The target is a phage protein from Lactococcus, or possibly one domain of it.

Target sequence: MNKVEAQIINRPSIDPVTVANNANQALYKNCRQWREYATALEEDVRNLSERVIELDDKNSYSSHTGLTIPQYIADSLEKVAKAHQVVYSMNGDVFGILEAADWISNFANAGREKVMNPELFDYLNQDKSGHIETCIAFMNPLTRKLVEIVKD

Starting minibinder sequence: SKTMFEQVYDRAKQAFFDGLDDVYENTLGRSRPGAFRDLRAQFREALDSERFQNLQKGRLRQQGVADDAEKAEALIAKVLRLALRIAERMAENL

Predicted structure:
């Protein structure tokens, strides 16, 4: 019972005739209804609390912030992928996603890339929750459509 | 008689599908069950492939952790967690 029927629950009044006529049956019914309502609210609070904890752990806003990547990073990824002949990004399948995740993870930890590709290396190492995932999605044609390039 | 790699890889793979199934059941409300089943099957085929398993074995050797189960699992799990975030986005856009 998600609706609150507070208008149905009568408050005691100073009109003794109204109170007397309603007292025995209405009070019993009202107390039962309030107890059932409180029980339902307690269950809802528990479920919402568990949901909030779960969402907070995943940081899963359903907001449409989308995956975005700066133009200079998109250009860097295309240059590096071409130079390394990254084949898996061309297939546009879920295997390509696994290979891109592997490659980006290795790139972000390679000291050589800090020297050779400093802007991309720094971008991948600044934010673990968004930059790496966006770059992985950008490199695979199947998920590229999820990524919007942000121009200056 | 599973090798150390197979034990570690199977655990990481299980965690991947547990996460994917959780998003589908608890976030997406079980919408589009046929499309989700197909997506899940594609990831199953890819993760079961010899090609990807050999890629992970190569990474473990490259990092010098092929004989360290705890570090090997951490490395593989890191890659699969990244892939899982993309898979979750794909599932949300079915």
């Amino acid at each position: 019972m998600n609706k609150v029927e507070a208008q149905i629950i009568n408050r005691p009044s100073i009109d003794p005739v109204t109170v007397a006529n309603n007292a025995n049956q209405a009070l019993y019914k009202n107390c039962r209804q309030w107890r059932e309502y409180a029980t339902a609210l307690e269950e809802d609070v528990r479920n919402l609390s568990e949901r909030v904890i779960e969402l907070d752990d995943k940081n899963s806003y359903s907001s449409h912030t989308g995956l975005t990547i700066p133009q200079y990073i998109a250009d860097s990824l295309e240059k590096v992928a071409k130079a390394h002949q990254v084949v898996y990004s061309m297939n546009g399948d879920v295997f390509g996603i696994l290979e891109a995740a592997d490659w980006i993870s290795n790139f972000a930890n390679a000291g050589r890339e800090k020297v050779m590709n400093p802007e991309l290396f720094d971008y991948l190492n600044q934010d673990k929750s968004g930059h790496i995932e966006t770059c992985i999605a950008f490199m695979n044609p199947l998920t590229r459509k999820l990524v919007e390039i942000v121009k200056d | 008689s599973k090798t150390m790699f197979e034990q570690v890889y199977d655990r990481a793979k299980q965690a991947f599908f547990d996460g994917l199934d959780d998003v589908y059941e608890n976030t997406l409300g079980r919408s589009r069950p046929g499309a989700f089943r197909d997506l899940r099957a594609q990831f199953r085929e890819a993760l079961d492939s010899e090609r990807f398993q050999n890629l992970q074995k190569g990474r473990l050797r490259q990092q010098g952790v092929a004989d360290d189960a705890e570090k090997a699992e951490a490395l593989i799990a890191k890659v699969l967690r990244l892939a899982l975030r993309i898979a979750e986005r794909m599932a949300e856009n079915l």

All structures and binding changes described here were predicted by computation, and none was measured.

The first trial changed the binder's Gln56 to Lys and Arg59 to Ile, both in helix 3. Gln56 had hydrogen-bonded to the target's Asp102, while Arg59 had formed a salt bridge with it and rested against target Asn106. The variant ranked lower than the starting design. Lys56 found no steady partner, Ile59 merely leaned on Asp102, and the binder shifted position. Losing both polar links to the carboxylate probably outweighed the contacts gained elsewhere.

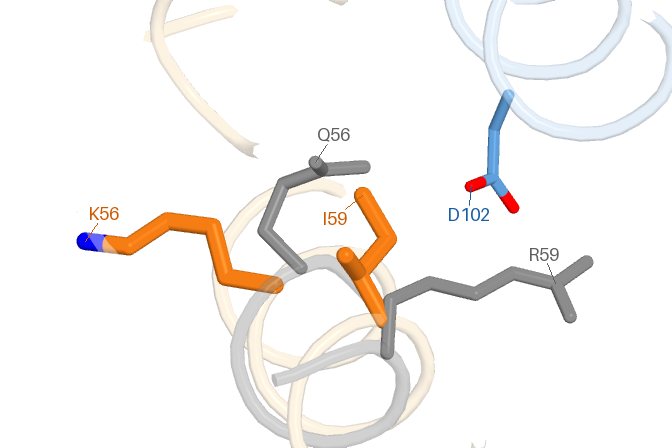
Gln56 to Lys and Arg59 to Ile near target Asp102, with the old binder laid onto the new pose, old side chains gray, new ones orange and target residues blue. Here and below, any dashes link polar atoms that lie close in one sampled model; the discussion ignores those that don't recur across predictions.

The second trial changed Arg89 to Ile in binder helix 4, where the arginine had lain against the target's Leu67. Predicted binding improved, and this design became the running best. Ile89 touched the same leucine, so a nonpolar side chain probably suited that neighbor better than a charged one.

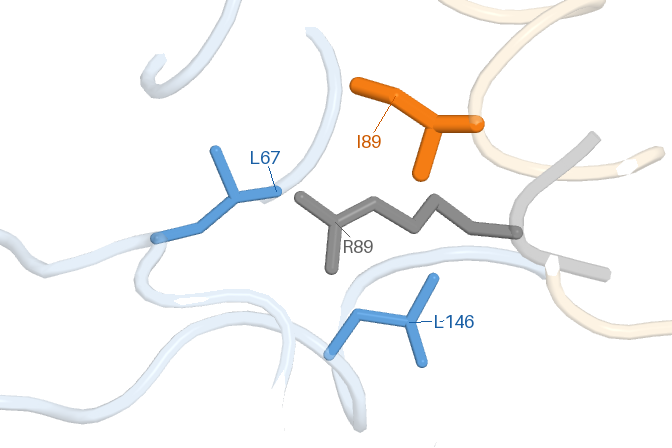
Arg89 to Ile beside target Leu67 and Leu146.

Next came Glu25 to Asp and Ile89 to Val. Glu25 had no lasting contact with the target, whereas Ile89 met its Leu67. The pair scored below the running best. Asp25 stayed clear of the interface, and Val89 touched target Leu146 instead of Leu67, while binder Asn93 lost Leu146. Valine may have been too short, although its effect was not isolated.

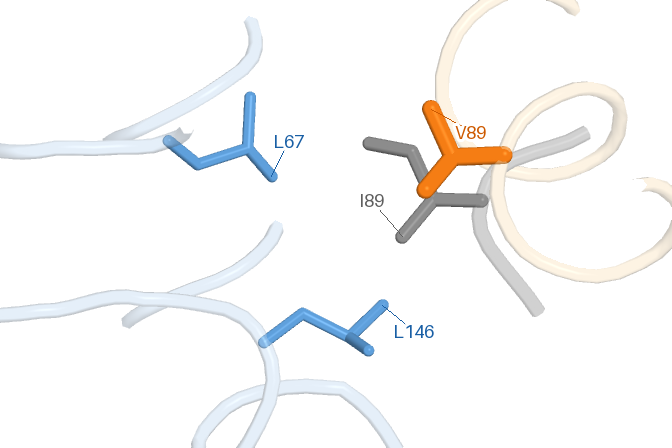
Ile89 to Val beside target Leu67 and Leu146.

The fourth trial combined Gly29 to Phe, in a loop that made no steady target contact, with Gln63 to Arg, where the glutamine had hydrogen-bonded to the target's Asn106. The modelled interaction got stronger, and both mutations were carried forward in the new running best. Arg63 bonded to the backbone of Asn106 as well as its side chain, while Phe29 remained off the interface. The arginine's reach offered a plausible explanation, but the credit could not be divided.

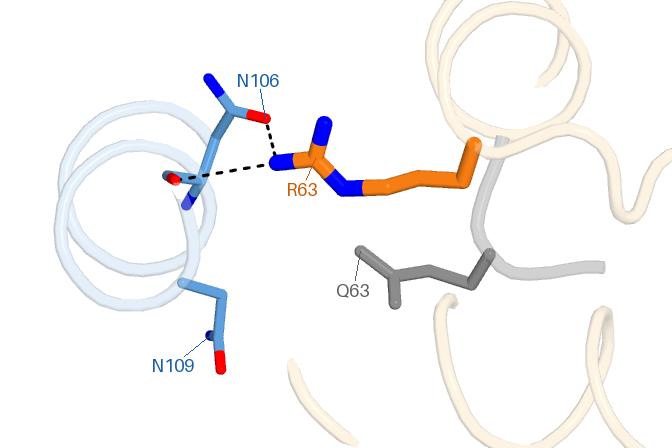
Gln63 to Arg near target Asn106 and Asn109.

Gln62 to Thr was then paired with Ala83 to Tyr. Gln62 had grazed the target's Asn106, and Ala83 had sat just within reach of its Ile97, Leu98 and Ala101. This variant ranked far lower, and no reliable bound arrangement emerged. A tyrosine ring may have been too bulky for the space above those residues, though the threonine could also have contributed.

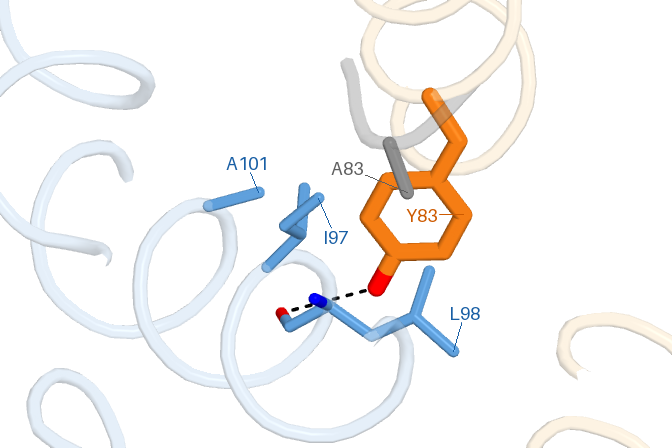
Ala83 to Tyr facing target Ile97, Leu98 and Ala101.

The sixth trial made Arg51 to His and Leu80 to Ser. Arg51 had lain against the target's Phe95 and formed a salt bridge with Glu99, and Leu80 had brushed target Leu98. Predicted binding was greatly reduced. His51 kept Phe95 but offered Glu99 only a hydrogen bond, Ser80 lost touch with the target, and binder Met90 left target Leu142. Either the lost charge pair or the loss of a leucine that may have supported the fold could have been responsible.

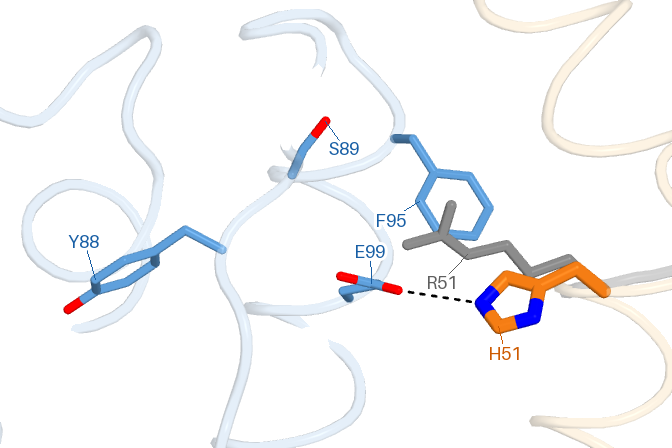
Arg51 to His among target Tyr88, Ser89, Phe95 and Glu99.

Phe52 to Gln was tried alone, replacing a ring that had pressed against the target's Leu98. The design scored far below the running best and could not be placed on the target with confidence. A polar amide was probably a poor substitute on this hydrophobic patch.

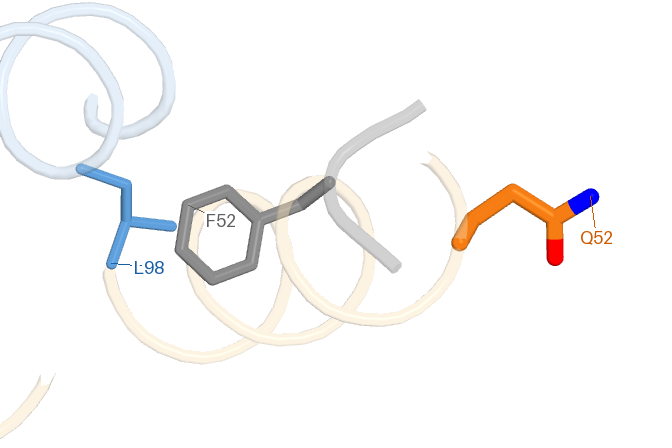
Phe52 to Gln near target Leu98, with the variant laid onto the earlier design's pose.

The eighth trial joined Phe43 to Leu with Leu55 to Arg. Phe43 had covered the target's Val94 and Leu98, and Leu55 had rested on its Asp102. The modelled interaction became much weaker. Leu43 kept the same partners, and Arg55 formed salt bridges with target Glu99 and Asp102, but binder Arg59 no longer packed against Asp102. The smaller side chain at 43 may have filled its space less well, or Arg55 may have crowded the neighboring arginines. New salt bridges did not guarantee a better prediction.

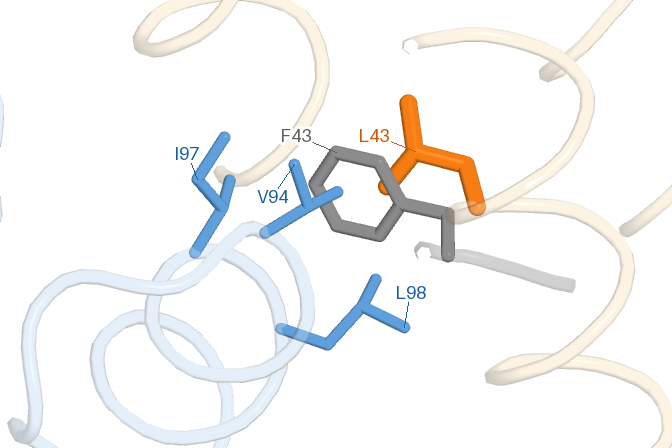
Phe43 to Leu against target Val94, Ile97 and Leu98.

Ser31 to Tyr altered a binder loop residue with no regular target partner. Predicted binding was essentially unchanged, and the mutation was not kept. Tyr31 reached the target's Val52, while binder Arg63 lost its bond to the side chain of target Asn106. These changes may have cancelled out, or both may have mattered little.

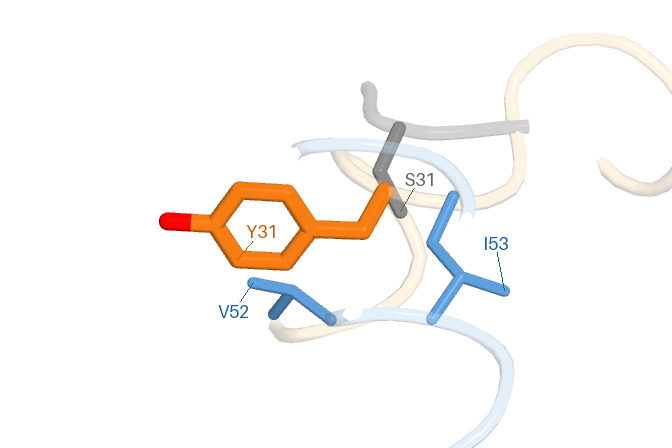
Ser31 to Tyr near target Val52 and Ile53.

The tenth trial introduced Arg32 to Gln and Ile86 to Ala. Arg32 had stood apart from the interface, while Ile86 had nestled among the target's Ile97, Glu133, Ile136 and Ala137. The result ranked well below the running best, a large drop. Gln32 also stayed away from the target, and Ala86 retained only Ile136. The likeliest cause was the hollow left by the shortened side chain, although the mutations were not separated.

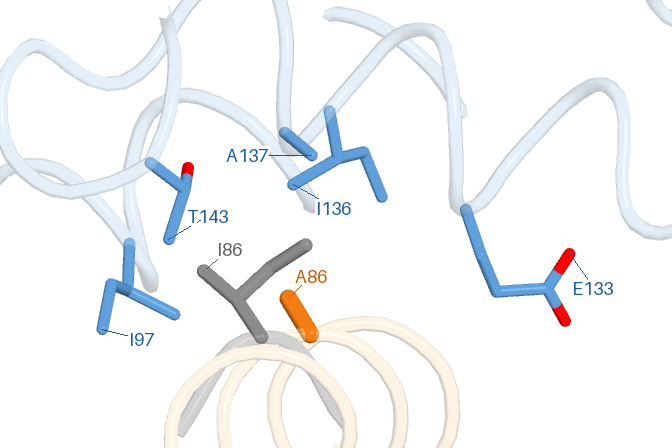
Ile86 to Ala among target Ile97, Glu133, Ile136, Ala137 and Thr143.

Ala83 to Leu followed, at the position that lightly touched the target's Ile97, Leu98 and Ala101. Predicted binding fell sharply. Leu83 did pack against Ile97 and Leu98, but binder Leu55 and Arg59 lost their packing on target Asp102. Together with the tyrosine variant, this suggested that extra bulk here disturbed the fit of the surrounding helices, even when it was hydrophobic.

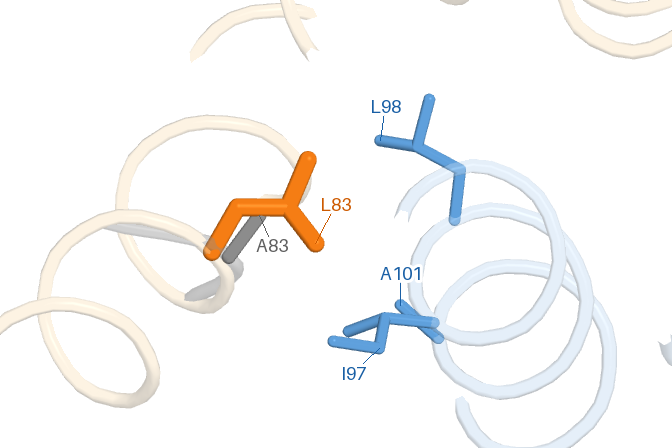
Ala83 to Leu facing target Ile97, Leu98 and Ala101, with the old binder laid onto the new pose.

The twelfth trial changed Phe52 to Met, again replacing the ring on the target's Leu98. It scored about level with the running best, which stayed in place. Met52 lay against both Leu98 and target Phe95. Set beside the glutamine result, this implied that the position needed a sizeable nonpolar side chain, but not necessarily an aromatic one.

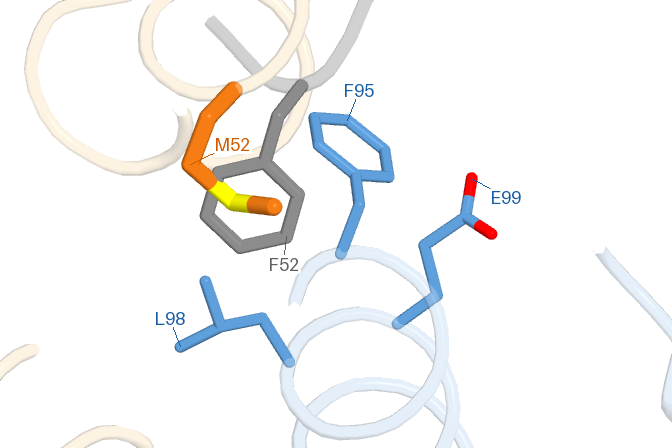
Phe52 to Met near target Phe95, Leu98 and Glu99.

Leu39 to Lys replaced a helix 2 residue that had only skimmed the target's Val94. The modelled interaction was about as strong as before, and the mutation was not adopted. Lys39 made glancing contact with target Gly92, Val94 and Leu142, and probably lay far enough toward the rim for its charge to remain in water.

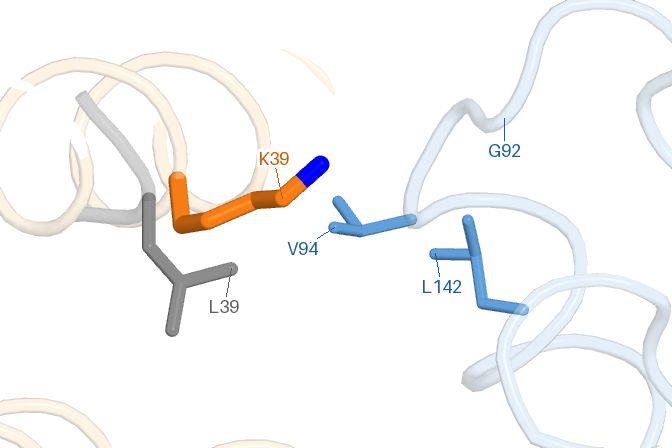
Leu39 to Lys near target Gly92, Val94 and Leu142.

Leu47 to Gln was tested with Arg63 to Lys. Leu47 had contacted the target's Leu98, and Arg63 had hydrogen-bonded to its Asn106. The ranking hardly moved, so the running best was retained. Gln47 still met Leu98, while Lys63 only brushed target Asn106, Asn109 and Ala110. Unless the mutations offset each other, the hydrogen bonds of Arg63 were dispensable, which left the gain in the fourth trial without a clear explanation in the contacts.

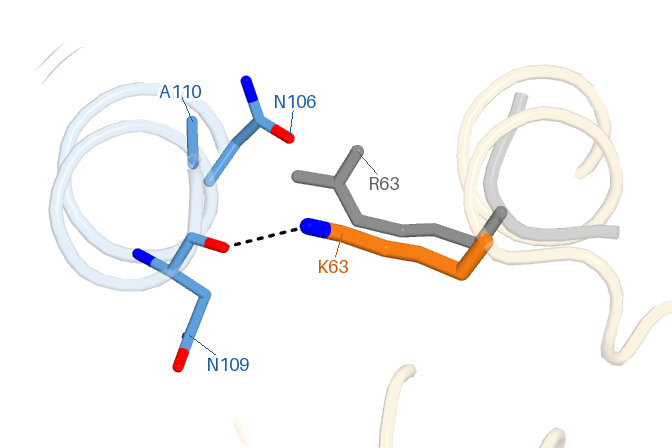
Arg63 to Lys near target Asn106, Asn109 and Ala110.

Gln62 to Ile changed a residue that had made only faint contact with the target's Asn106. Predicted binding stayed about the same, and the mutation was left out. Ile62 had no steady target partner. This tolerance pointed toward Tyr83 as the main problem in the fifth trial, although Thr62 was never tested alone.

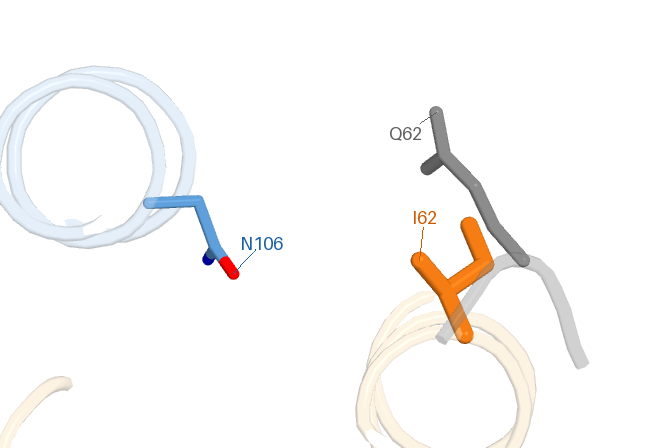
Gln62 to Ile near target Asn106.

The best design overall came from the fourth trial and carried Gly29 to Phe, Gln63 to Arg and Arg89 to Ile. It ranked far higher than the starting design, and its interface was predicted with confidence.

Final sequence: SKTMFEQVYDRAKQAFFDGLDDVYENTLFRSRPGAFRDLRAQFREALDSERFQNLQKGRLRQRGVADDAEKAEALIAKVLRLALRIAEIMAENL

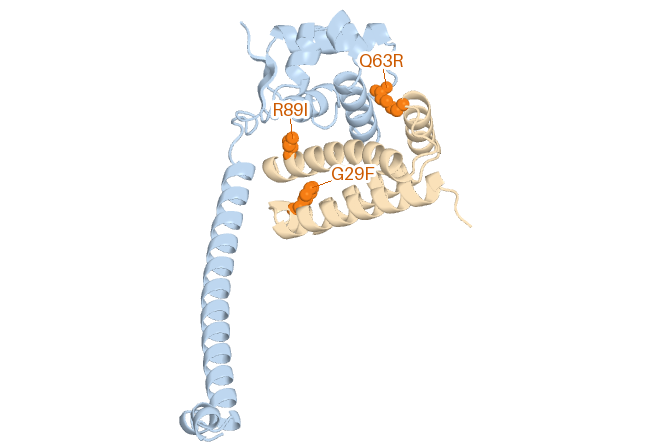
The whole final complex, with the target pale blue, the binder pale orange and the side chains that differ from the start as orange spheres.

On this target, the predictions favored close nonpolar packing bordered by polar partners for the acidic residues. Over target Val94, Phe95 and Leu98, the best design placed Phe43 and a large hydrophobic residue at 52, where Met served as well as Phe. Along binder helix 4, the predictions favored a small Ala83, a full-sized Ile86 against target Ile97, Ile136 and Ala137, and Ile89 against target Leu67. They also favored keeping binder Arg51 opposite target Glu99, and binder Gln56 and Arg59 opposite target Asp102, though that evidence came from paired mutations.

Binder positions 31, 39, 47, 62 and 63 appeared tolerant of the substitutions tried. The clearest things to avoid were bulk at 83 and a polar residue at 52. With less certainty, the predictions also argued against shortening 86 or 89, removing the arginines at 51 or 59, and combining Leu43 with Arg55.